The target is the FeoA domain-containing protein from Peptococcus, with this sequence: MIMKRVAKPLHTCTLSELQEGALGEIVAIDNEGIFEQIGAHVGMSVIVLKRAVASLVQIGAGQLEVPKEICDHILVKPLAHAGE
The starting design is an antibody Fv, its VH and VL each numbered sequentially from the first residue: VH: QVQLVQSGGEVKKPGASVKVSCKASGYTFTFDVLSWVRQAPGQGLEWMGWILSYNGFANYEQKFQGRVTMTTDTSTGTAYMELRSLTSDDTAVYYCARQYFHVDSSGRLVLDDVWGQGTTVTVSS VL: DIQLTQSPDSLAVSLGERATINCKSSQSLLFESFGILDYAWYQQKPGQPPKLLIYWNDDRASGVPDRFSGSGSGTDFTLTISSLQAEDVAVYYCQQQGGYFPTFGGGTKVDIK

Folding the sequences together gives this model.
Amino acid sequence: MIMKRVAKPLHTCTLSELQEGALGEIVAIDNEGIFEQIGAHVGMSVIVLKRAVASLVQIGAGQLEVPKEICDHILVKPLAHAGE
Amino acid sequence: QVQLVQSGGEVKKPGASVKVSCKASGYTFTFDVLSWVRQAPGQGLEWMGWILSYNGFANYEQKFQGRVTMTTDTSTGTAYMELRSLTSDDTAVYYCARQYFHVDSSGRLVLDDVWGQGTTVTVSS
Amino acid sequence: DIQLTQSPDSLAVSLGERATINCKSSQSLLFESFGILDYAWYQQKPGQPPKLLIYWNDDRASGVPDRFSGSGSGTDFTLTISSLQAEDVAVYYCQQQGGYFPTFGGGTKVDIK
Repeated sequence: MIMKRVAKPLHTCTLSELQEGALGEIVAIDNEGIFEQIGAHVGMSVIVLKRAVASLVQIGAGQLEVPKEICDHILVKPLAHAGE
Repeated sequence: QVQLVQSGGEVKKPGASVKVSCKASGYTFTFDVLSWVRQAPGQGLEWMGWILSYNGFANYEQKFQGRVTMTTDTSTGTAYMELRSLTSDDTAVYYCARQYFHVDSSGRLVLDDVWGQGTTVTVSS
Repeated sequence: DIQLTQSPDSLAVSLGERATINCKSSQSLLFESFGILDYAWYQQKPGQPPKLLIYWNDDRASGVPDRFSGSGSGTDFTLTISSLQAEDVAVYYCQQQGGYFPTFGGGTKVDIK
């Protein structure tokens, strides 16, 4: 279980757990319907731009509002923070 | 400063391929999303696709699927776009571009961009 | 597929006067949970690559003068140059940043009258 993650250790968390301004790589999606809803694939980058109940994210080159329940099904490897 | 420098212009015949390079300098070429955009003479901007520099994951606009390959070489900080089966409709200036978020002096997330100078590809018989 | 329609195709404005450029999207670009209109404006000066001016309705990219401002609703967007300068002669493009792939409007050429 990953409680808190930064780019240095190679741990996974859900997209819900990635902090605002953090960059991650999608490493698993545990619901195949997620691509049809938001266009997310394993291997894509994601940056959390703003967080509320939903999240505003940048996936690849596109920006999307992603519901919390979708974010909970996307596993990411934290990579960096945008302020770098 | 942050720069994207592209390879020089090329003249090609129909049916040939072209490979345009885009070299990054002034920043770490590891986690960027790099986009390719083209502009035919006297026309607007046409988005072609994007690539993640650190793992090479690429995604192409449907119009170019099957004809384009985007790659990166992280050791040299260089991205490549290859367009195959050229026709006269592919005559354009080809740009690489990077959008990135950064934190300004007030702590806010700000979006900026950097574009290469463009590479003119002319396809003629 | 989100289509962006710009108007006018071109306009000529006297130095120091206001220039207004419109963009209409085929569907709403509003991120409702955040109150963010997910569109941007780009400037392309003659012989140069495009440059980001405005994103998220009225957020300016670094170094963009405050004479450039955006306004709009979910489908109707306006770029305003409050006092046109000589260096503002360019083609302006709206862009939607939502969905899977960004798309551009057809462009509006701004000249000095």
Every structure described here, and every verdict on whether a change strengthened, weakened or preserved binding, was computed, not measured.

### Round 1: VL Phe31Glu + Glu32Asp

The first round carried two neighbouring mutations in CDR-L1, VL Phe31Glu and VL Glu32Asp. The pair scored far below the starting design, which remained the current lead. In that design, VL Phe31 lay against the target's Leu56, Gln63, Leu64 and Glu65, while the backbone of VL Glu32 hydrogen-bonded to Glu65. The variant could not be placed on the target with confidence, so its new contacts are unknown. A likely reason is that Phe31Glu replaced a greasy ring with a negative charge close to the target's own Glu65. Glu32Asp kept its charge, but the two mutations were not tested apart.

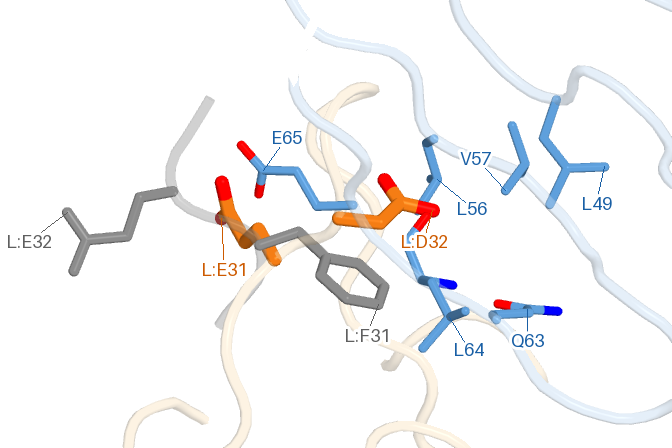
VL Phe31Glu + Glu32Asp, with the variant laid onto the earlier design's pose, near target residues Leu56, Gln63, Leu64 and Glu65; the old side chains are gray, the new ones orange and the target's residues blue. Dashes in these pictures mark polar contacts in a single prediction; the text follows the consensus of the predictions, so the two can differ.

### Round 2: VH Leu52Val + Val103Tyr

Next came VH Leu52Val in CDR-H2 and VH Val103Tyr in CDR-H3. Together they came out ahead in the prediction, and the double mutant became the current lead. VH Leu52 had touched the target's Met44 and Ser45; the shorter valine kept only Ser45. VH Val103 had rested on Gly83, whereas Tyr103 made only slight contact with Glu20 and Gly21. Neither local change accounts for the gain. Elsewhere, the unmutated VL Tyr100 picked up contacts with Ile38, Ile59 and Leu64 of the target, and this added nonpolar contact may have contributed.

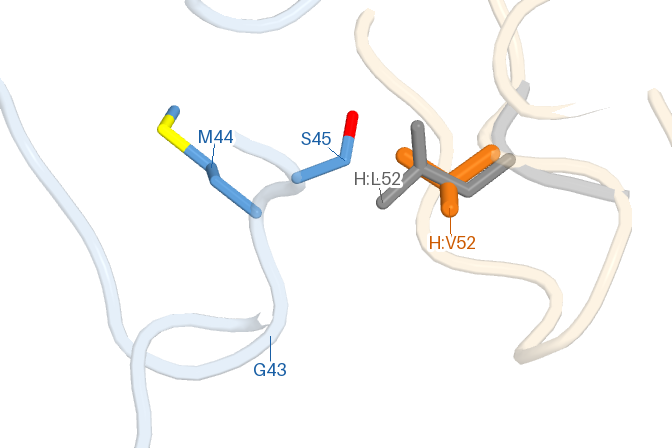
VH Leu52Val in CDR-H2, beside target residues Gly43, Met44 and Ser45.

### Round 3: VH Asn55Asp + VL Phe31Ile

This round joined VH Asn55Asp in CDR-H2 to VL Phe31Ile in CDR-L1. Predicted binding was weaker than the current lead's, so neither mutation was carried forward. VH Asn55 had hydrogen-bonded to the backbone of the target's Gly43; Asp55 bonded to His41 instead. VL Phe31 had covered Leu56, Gln63, Leu64 and Glu65, of which Ile31 kept only Glu65. The whole pose also shifted, with VH Val33, Trp50 and Val52 exchanging some of their contacts. The smaller isoleucine offered less nonpolar surface, which may have hurt, but the shift makes it impossible to assign the loss to either mutation.

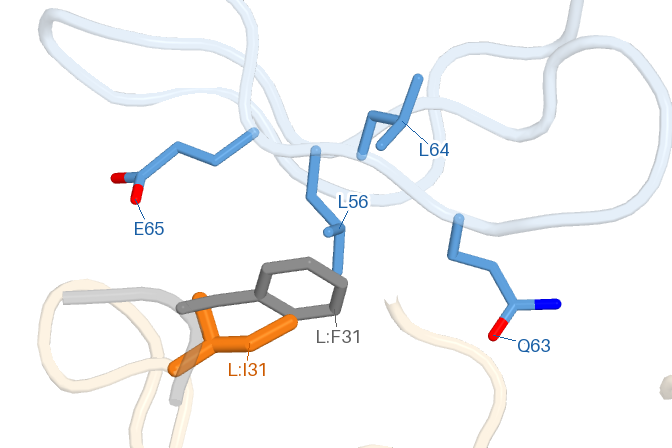
VL Phe31Ile in CDR-L1, near target residues Leu56, Gln63, Leu64 and Glu65.

### Round 4: VH Trp50Tyr + Tyr54Trp + VL Trp56Glu

Three aromatic positions changed at once: VH Trp50Tyr and VH Tyr54Trp in CDR-H2, and VL Trp56Glu in CDR-L2. The combination was predicted to be very harmful, and the current lead stood. Before the change, VH Trp50 packed against the target's Met44, Gly60 and Ala61, and VH Tyr54 against Glu25 and Leu79. VL Trp56 covered Lys50 and Leu56 and hydrogen-bonded to Gln63. No reliable pose emerged for the variant. The two VH mutations at least stayed aromatic; VL Trp56Glu gave up a broad ring system for a small charged chain, which is the most drastic chemical change, though the round does not isolate it.

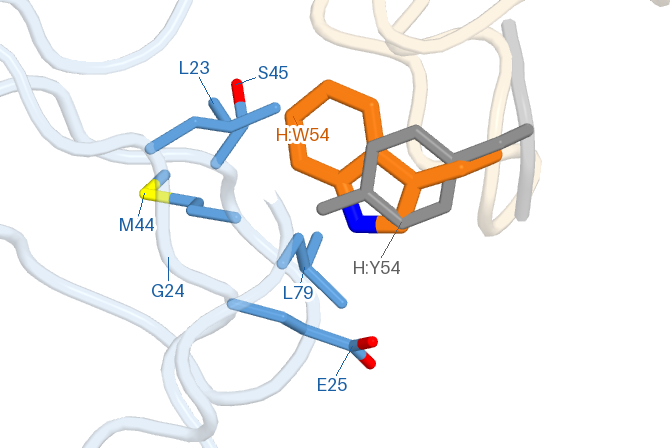
VH Tyr54Trp in CDR-H2, with the variant laid onto the earlier design's pose, near target residues Glu25, Met44 and Leu79.

### Round 5: VH Phe101Tyr + VL Ser33Ala

VH Phe101Tyr in CDR-H3 was paired with VL Ser33Ala in CDR-L1. The prediction barely moved, and the current lead was kept. VH Phe101 had packed on the target's Leu49, Gln58 and Gln63. Tyr101 touched Ile47, Leu49 and Gln58, and its added hydroxyl group allowed hydrogen bonds to Gln58 and Gln63. VL Ser33 lost its side-chain hydrogen bond to Glu65, but its backbone bond to the same residue survived in Ala33. VL Tyr100 also let go of Ile59 and Leu64. Polar gains on one side may have been offset by losses on the other.

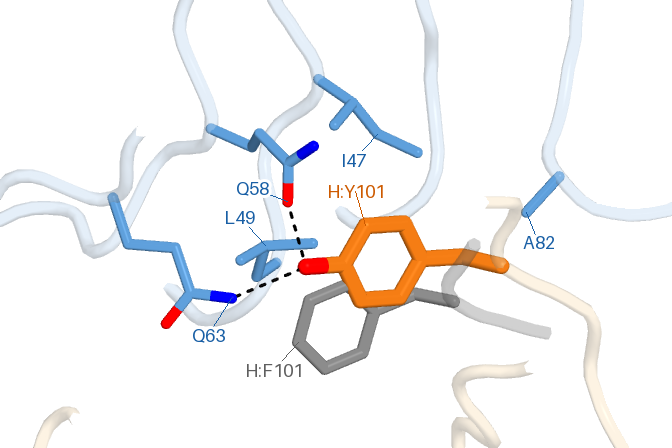
VH Phe101Tyr in CDR-H3, facing target residues Ile47, Leu49, Gln58 and Gln63.

### Round 6: VH Phe101Trp + VL Phe31Ile + Pro102Trp

Here VH Phe101Trp in CDR-H3 was combined with VL Phe31Ile in CDR-L1 and VL Pro102Trp in CDR-L3. The triple mutant scored above the current lead and replaced it. VH Trp101 packed on the target's Ile47 and Leu49, hydrogen-bonded to Gln58, and formed a backbone-to-backbone hydrogen bond with Gly83. VL Trp102 kept the contact with Ala61 that Pro102 had made and added a side-chain hydrogen bond to that residue's backbone. VL Ile31 held on to Leu56 and Glu65 only, and the backbone bonds from VL Glu32 and Ser33 to Glu65 disappeared. The two tryptophans, each able to pack and to hydrogen-bond, plausibly outweighed those losses, but their separate shares are unknown.

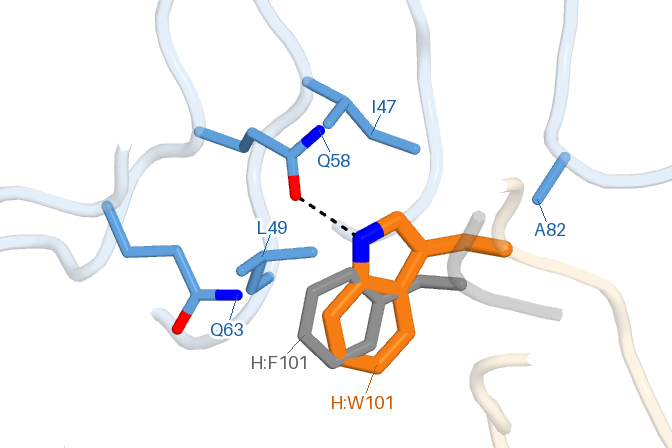
VH Phe101Trp in CDR-H3, facing target residues Ile47, Leu49, Gln58 and Gln63.

### Round 7: VH Tyr54Leu + Asn55Asp + His102Ala

All three mutations fell in VH: Tyr54Leu and Asn55Asp in CDR-H2, and His102Ala in CDR-H3. The set was predicted to diminish binding, and the current lead was retained. Tyr54 had hydrogen-bonded to the target's Glu25 and packed on Glu25 and Leu79; Leu54 kept only the contact with Glu25. Asn55 had bonded to Glu25 and to the backbone of Gly43, but Asp55 merely packed on Gly43. Residue 102 grazed Ala82 and Gly83 both before and after. Aspartate's negative charge probably suited the neighbourhood of Glu25 poorly, though Tyr54Leu removed a hydrogen bond there too.

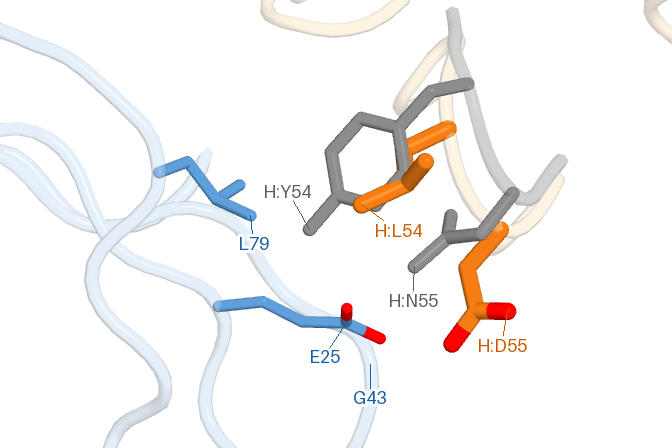
VH Tyr54Leu + Asn55Asp in CDR-H2, near target residues Glu25, Gly43 and Leu79.

### Round 8: VH Phe57Asn + VL Gly98Tyr

VH Phe57Asn in CDR-H2 was tried with VL Gly98Tyr in CDR-L3. It came out behind in the prediction and was set aside. VH Phe57 had packed on the target's His41, Gly43 and Met44, and Asn57 kept only Gly43. VL residue 98 made no more than slight contact with Gln63 in either form, so the tyrosine brought no visible benefit. The small polar asparagine probably could not replace the nonpolar cover that phenylalanine gave Met44.

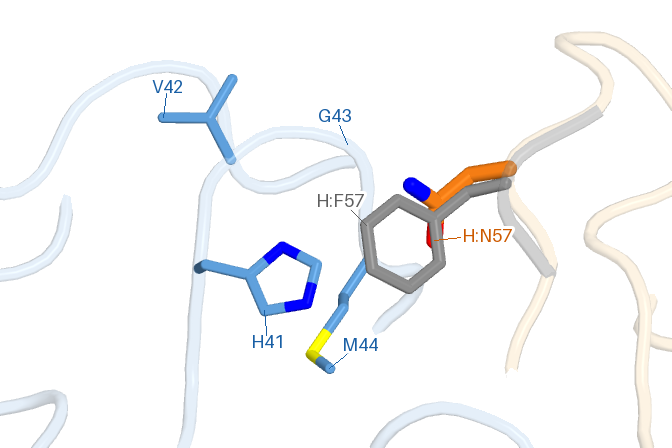
VH Phe57Asn in CDR-H2, beside target residues His41, Gly43 and Met44.

### Round 9: VH Leu34Val + Tyr54Leu

VH Leu34Val in CDR-H1 accompanied a return of VH Tyr54Leu in CDR-H2. Predicted binding was essentially unchanged, and the current lead stayed in place. VH residue 34 had no steady contact with the target in either form. Leu54 lost the hydrogen bond to Glu25 but, unlike in round 7, still packed on both Glu25 and Leu79. VH Asn55, unmutated here, also gained packing on Gly43. Retained nonpolar contact may explain why losing the tyrosine's hydrogen bond cost so little.

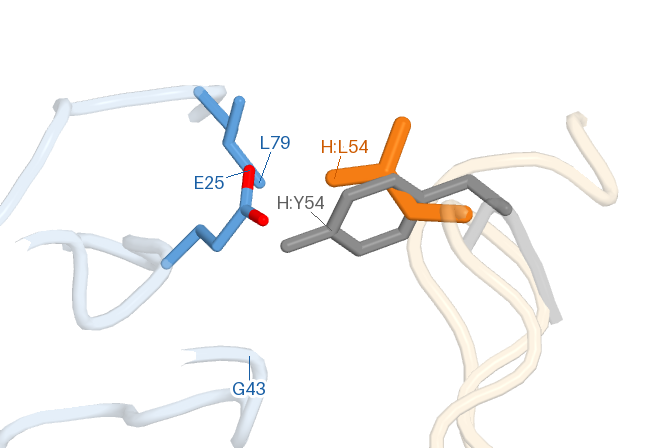
VH Tyr54Leu in CDR-H2, near target residues Glu25, Gly43 and Leu79.

### Round 10: VH Asn55Asp + VL Gln97Thr + Phe101Pro

VH Asn55Asp in CDR-H2 was combined with VL Gln97Thr and VL Phe101Pro in CDR-L3. The trio fell far behind the current lead and was dropped. VH Asn55 lost its hydrogen bonds to the target's Glu25 and the Gly43 backbone, leaving Asp55 with only slight contacts. VL Gln97 had both packed on Gln63 and paired with it backbone to backbone; Thr97 had no steady contact. VL residue 101 touched nothing steadily before or after, but VL Tyr100 beside it lost its contacts with Ile38. Proline's rigidity may have disturbed this loop, though the damage cannot be divided among the three.

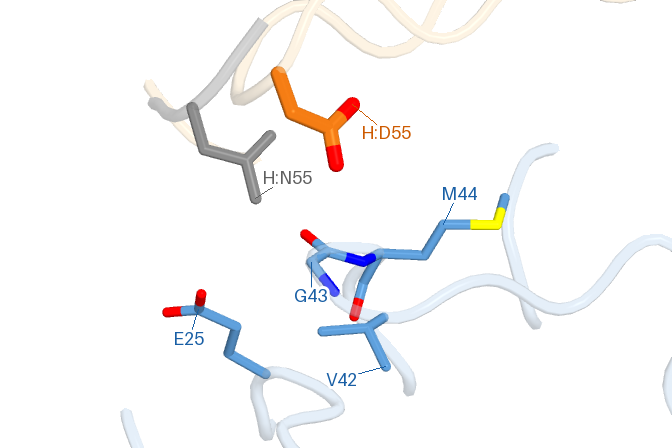
VH Asn55Asp in CDR-H2, near target residues Glu25, Val42, Gly43 and Met44.

### Round 11: VH Asn55Asp + Trp101Phe + His102Glu

This round placed VH Asn55Asp in CDR-H2 alongside VH Trp101Phe and VH His102Glu in CDR-H3. The combination was predicted to be much weaker than the current lead, which was kept. Asp55 exchanged the bonds to the target's Glu25 and the Gly43 backbone for one to His41. Phe101 still packed on Ile47, Leu49 and Gln58 but lost the hydrogen bond to Gln58 and the backbone pairing with Gly83. Glu102 only grazed Gly83, and VH Tyr54 lost both its bond to Glu25 and its contact with Leu79. Phenylalanine cannot hydrogen-bond through its side chain as tryptophan can, a probable part of a loss shared by three mutations.

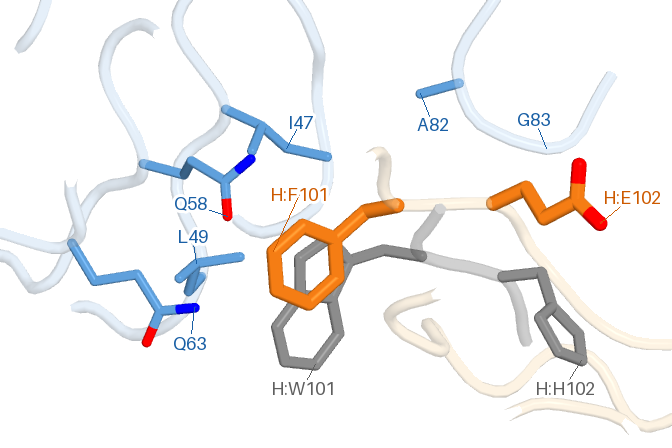
VH Trp101Phe + His102Glu in CDR-H3, near target residues Ile47, Leu49, Gln58 and Gly83.

### Round 12: VH Phe57Tyr + VL Gly99Arg + Tyr100Leu

VH Phe57Tyr in CDR-H2 was joined by VL Gly99Arg and VL Tyr100Leu in CDR-L3. Together they were predicted to be harmless but no improvement, so the current lead remained. VH Tyr57 kept all of phenylalanine's contacts, with the target's His41, Gly43 and Met44. VL Gly99 had only brushed the target, and Arg99 made no steady contact. VL Tyr100 gave up hydrogen bonds to the backbones of Ile38 and Ala40, yet Leu100 still packed on Gly39, Met44, Ile59 and Leu64. The nonpolar character shared by tyrosine's ring and leucine may be what mattered most there.

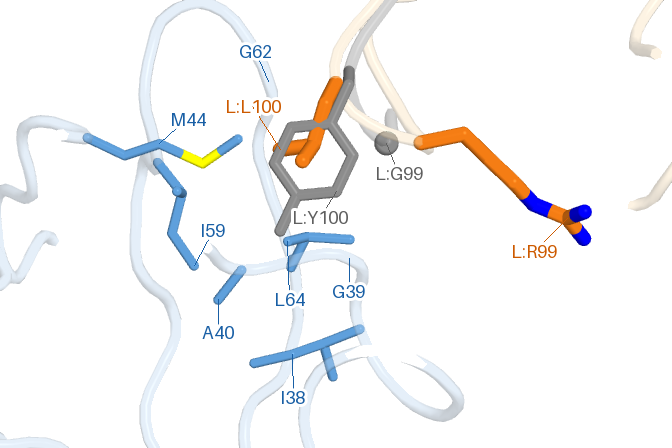
VL Tyr100Leu + Gly99Arg in CDR-L3, near target residues Ile38, Gly39, Met44, Ile59 and Leu64.

### Round 13: VH Ser35Glu + Trp101Ser + VL Trp56Lys

The mutations were VH Ser35Glu in CDR-H1, VH Trp101Ser in CDR-H3 and VL Trp56Lys in CDR-L2. They scored far below the current lead, which did not change. VH Ser35 had only grazed the target's Ala61. VH Trp101 had supplied packing on Ile47 and Leu49 along with its hydrogen bonds, and VL Trp56 had covered Leu49, Lys50 and Leu56 while bonding to Gln63. The variant had no trustworthy pose. Two large aromatic surfaces were lost together, and VL Trp56Lys also set a positive charge near the target's Lys50; either could have contributed.

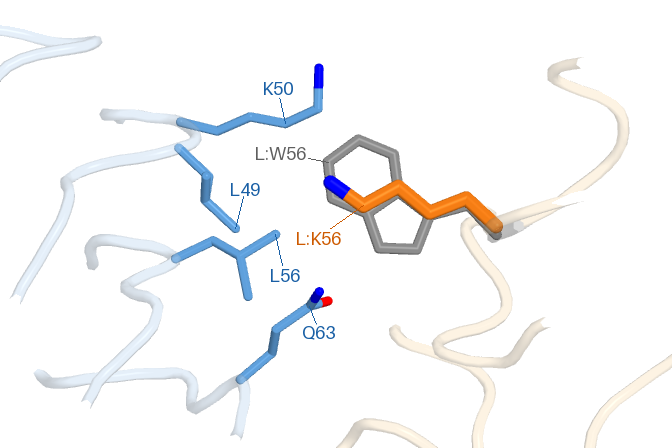
VL Trp56Lys in CDR-L2, with the variant laid onto the earlier design's pose, near target residues Leu49, Lys50, Leu56 and Gln63.

### Round 14: VH Phe57Lys + Leu109Ile + VL Phe34Leu

VH Phe57Lys in CDR-H2 and VH Leu109Ile in CDR-H3 were tested with VL Phe34Leu in CDR-L1. Predicted binding dropped sharply, and the current lead was kept. VH Lys57 held only Gly43 of the target, losing His41 and Met44. VH Ile109 weakened the contact with Leu49. VL Phe34 had spread over Lys50, Ala52, Ala54, Ser55 and Leu56, but Leu34 reached only Lys50 and Leu56. All three positions lost nonpolar contact, which fits the direction of the result without ranking the mutations.

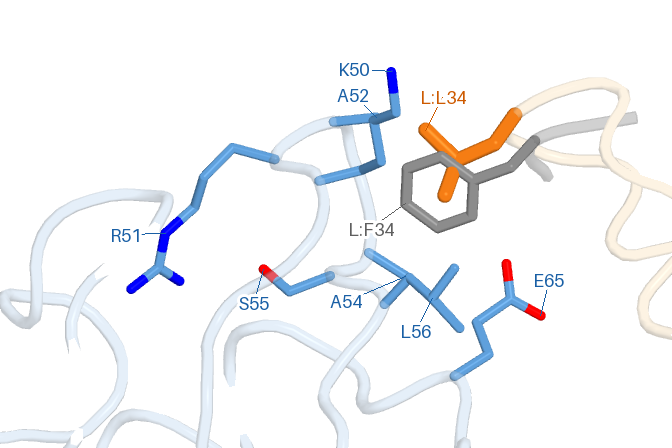
VL Phe34Leu in CDR-L1, near target residues Lys50, Ala52, Ala54, Ser55 and Leu56.

### Round 15: VH Tyr103Trp + VL Ser33Arg + Asp38Ile

VH Tyr103Trp in CDR-H3 was combined with VL Ser33Arg and VL Asp38Ile in CDR-L1. The outcome was level with the current lead, so nothing was carried forward. VH residue 103 packed on the target's Ala82 as either tyrosine or tryptophan. VL Arg33 turned a hydrogen bond with Glu65 into a salt bridge and added contact with Ala54, while VL Ile38 kept Gln63 and gained Leu56. Against this, VH Tyr54 lost its bond to Glu25 and VL Phe34 its contact with Ala54. Arginine's positive charge suits Glu65, but any benefit was apparently balanced elsewhere.

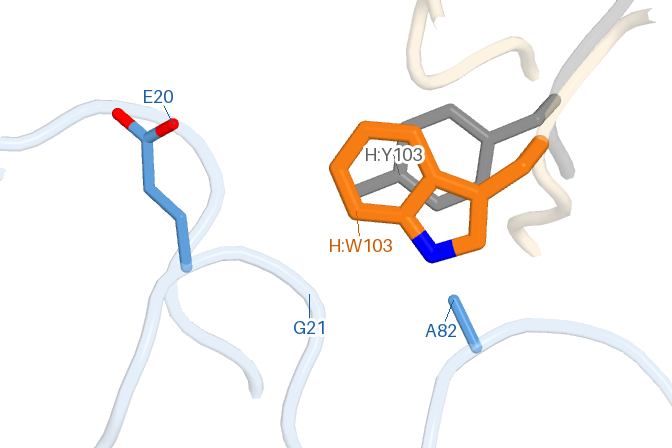
VH Tyr103Trp in CDR-H3, near target residues Glu20, Gly21 and Ala82.

### Round 16: VH Tyr54Lys + VL Phe34Thr + Gln97Asn

VH Tyr54Lys in CDR-H2 was tried with VL Phe34Thr in CDR-L1 and VL Gln97Asn in CDR-L3. The set was predicted to be harmful, and the current lead stood. VH Lys54 formed a salt bridge with the target's Glu25 but lost Leu79 and sat near the like-charged Lys77. VL Thr34 kept only Lys50 of the five residues that Phe34 had covered. VL Asn97 preserved both the packing and the backbone pairing with Gln63. The small, partly polar threonine probably left much of that patch uncovered, though VH Tyr54Lys may share the blame.

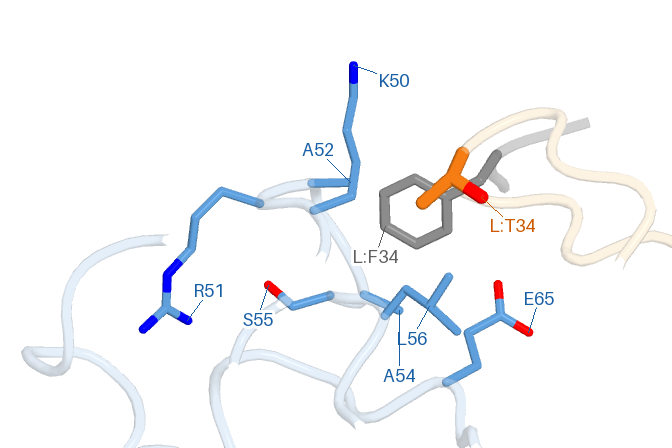
VL Phe34Thr in CDR-L1, near target residues Lys50, Ala52, Ala54, Ser55 and Leu56.

### The final design

The best design overall was the one that emerged from round 6. It carried VH Leu52Val, Phe101Trp and Val103Tyr with VL Phe31Ile and Pro102Trp, and was predicted to bind far more strongly than the starting design. Confidence in its modelled interface was moderate. Its sequence is: VH: QVQLVQSGGEVKKPGASVKVSCKASGYTFTFDVLSWVRQAPGQGLEWMGWIVSYNGFANYEQKFQGRVTMTTDTSTGTAYMELRSLTSDDTAVYYCARQYWHYDSSGRLVLDDVWGQGTTVTVSS VL: DIQLTQSPDSLAVSLGERATINCKSSQSLLIESFGILDYAWYQQKPGQPPKLLIYWNDDRASGVPDRFSGSGSGTDFTLTISSLQAEDVAVYYCQQQGGYFWTFGGGTKVDIK

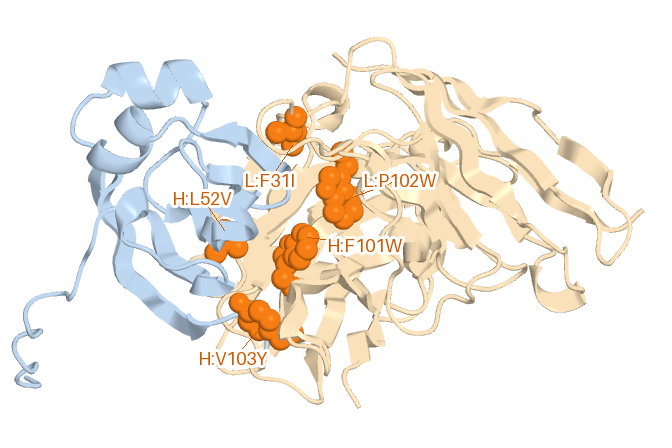
The whole final complex, with the target in pale blue, the binder in pale orange and the side chains that differ from the starting design as orange spheres.

### What this target wants from a binder

The predictions favored broad nonpolar and aromatic cover, with hydrogen bonds at selected points. In VH, position 101 appeared best served by tryptophan, which packed on Ile47 and Leu49 and bonded to Gln58. Position 57 favored an aromatic ring against His41 and Met44: tyrosine was tolerated, while asparagine and lysine appeared only in losing combinations. Position 54 accepted leucine in one round, so its hydrogen bond to Glu25 seemed useful but not essential. Asparagine was the safer choice at position 55, since aspartate, close to Glu25, came out behind in all four of its combinations.

In VL, Phe34 and Trp56 covered the patch around Lys50 and Leu56, and every replacement tried there accompanied a loss, always with other mutations present. Position 100 needed nonpolar bulk, as tyrosine or leucine. Position 31 tolerated isoleucine in the final design, whereas glutamate beside Glu65 was part of a large loss. Position 33 could take serine, alanine or arginine with little predicted effect, and tryptophan at position 102 belonged to the winning combination. What the predictions advise against is negative charge near Glu25 or Glu65, and small or charged side chains where an aromatic ring covers the target. Because nearly every round mixed several mutations, these remain preferences to test one at a time.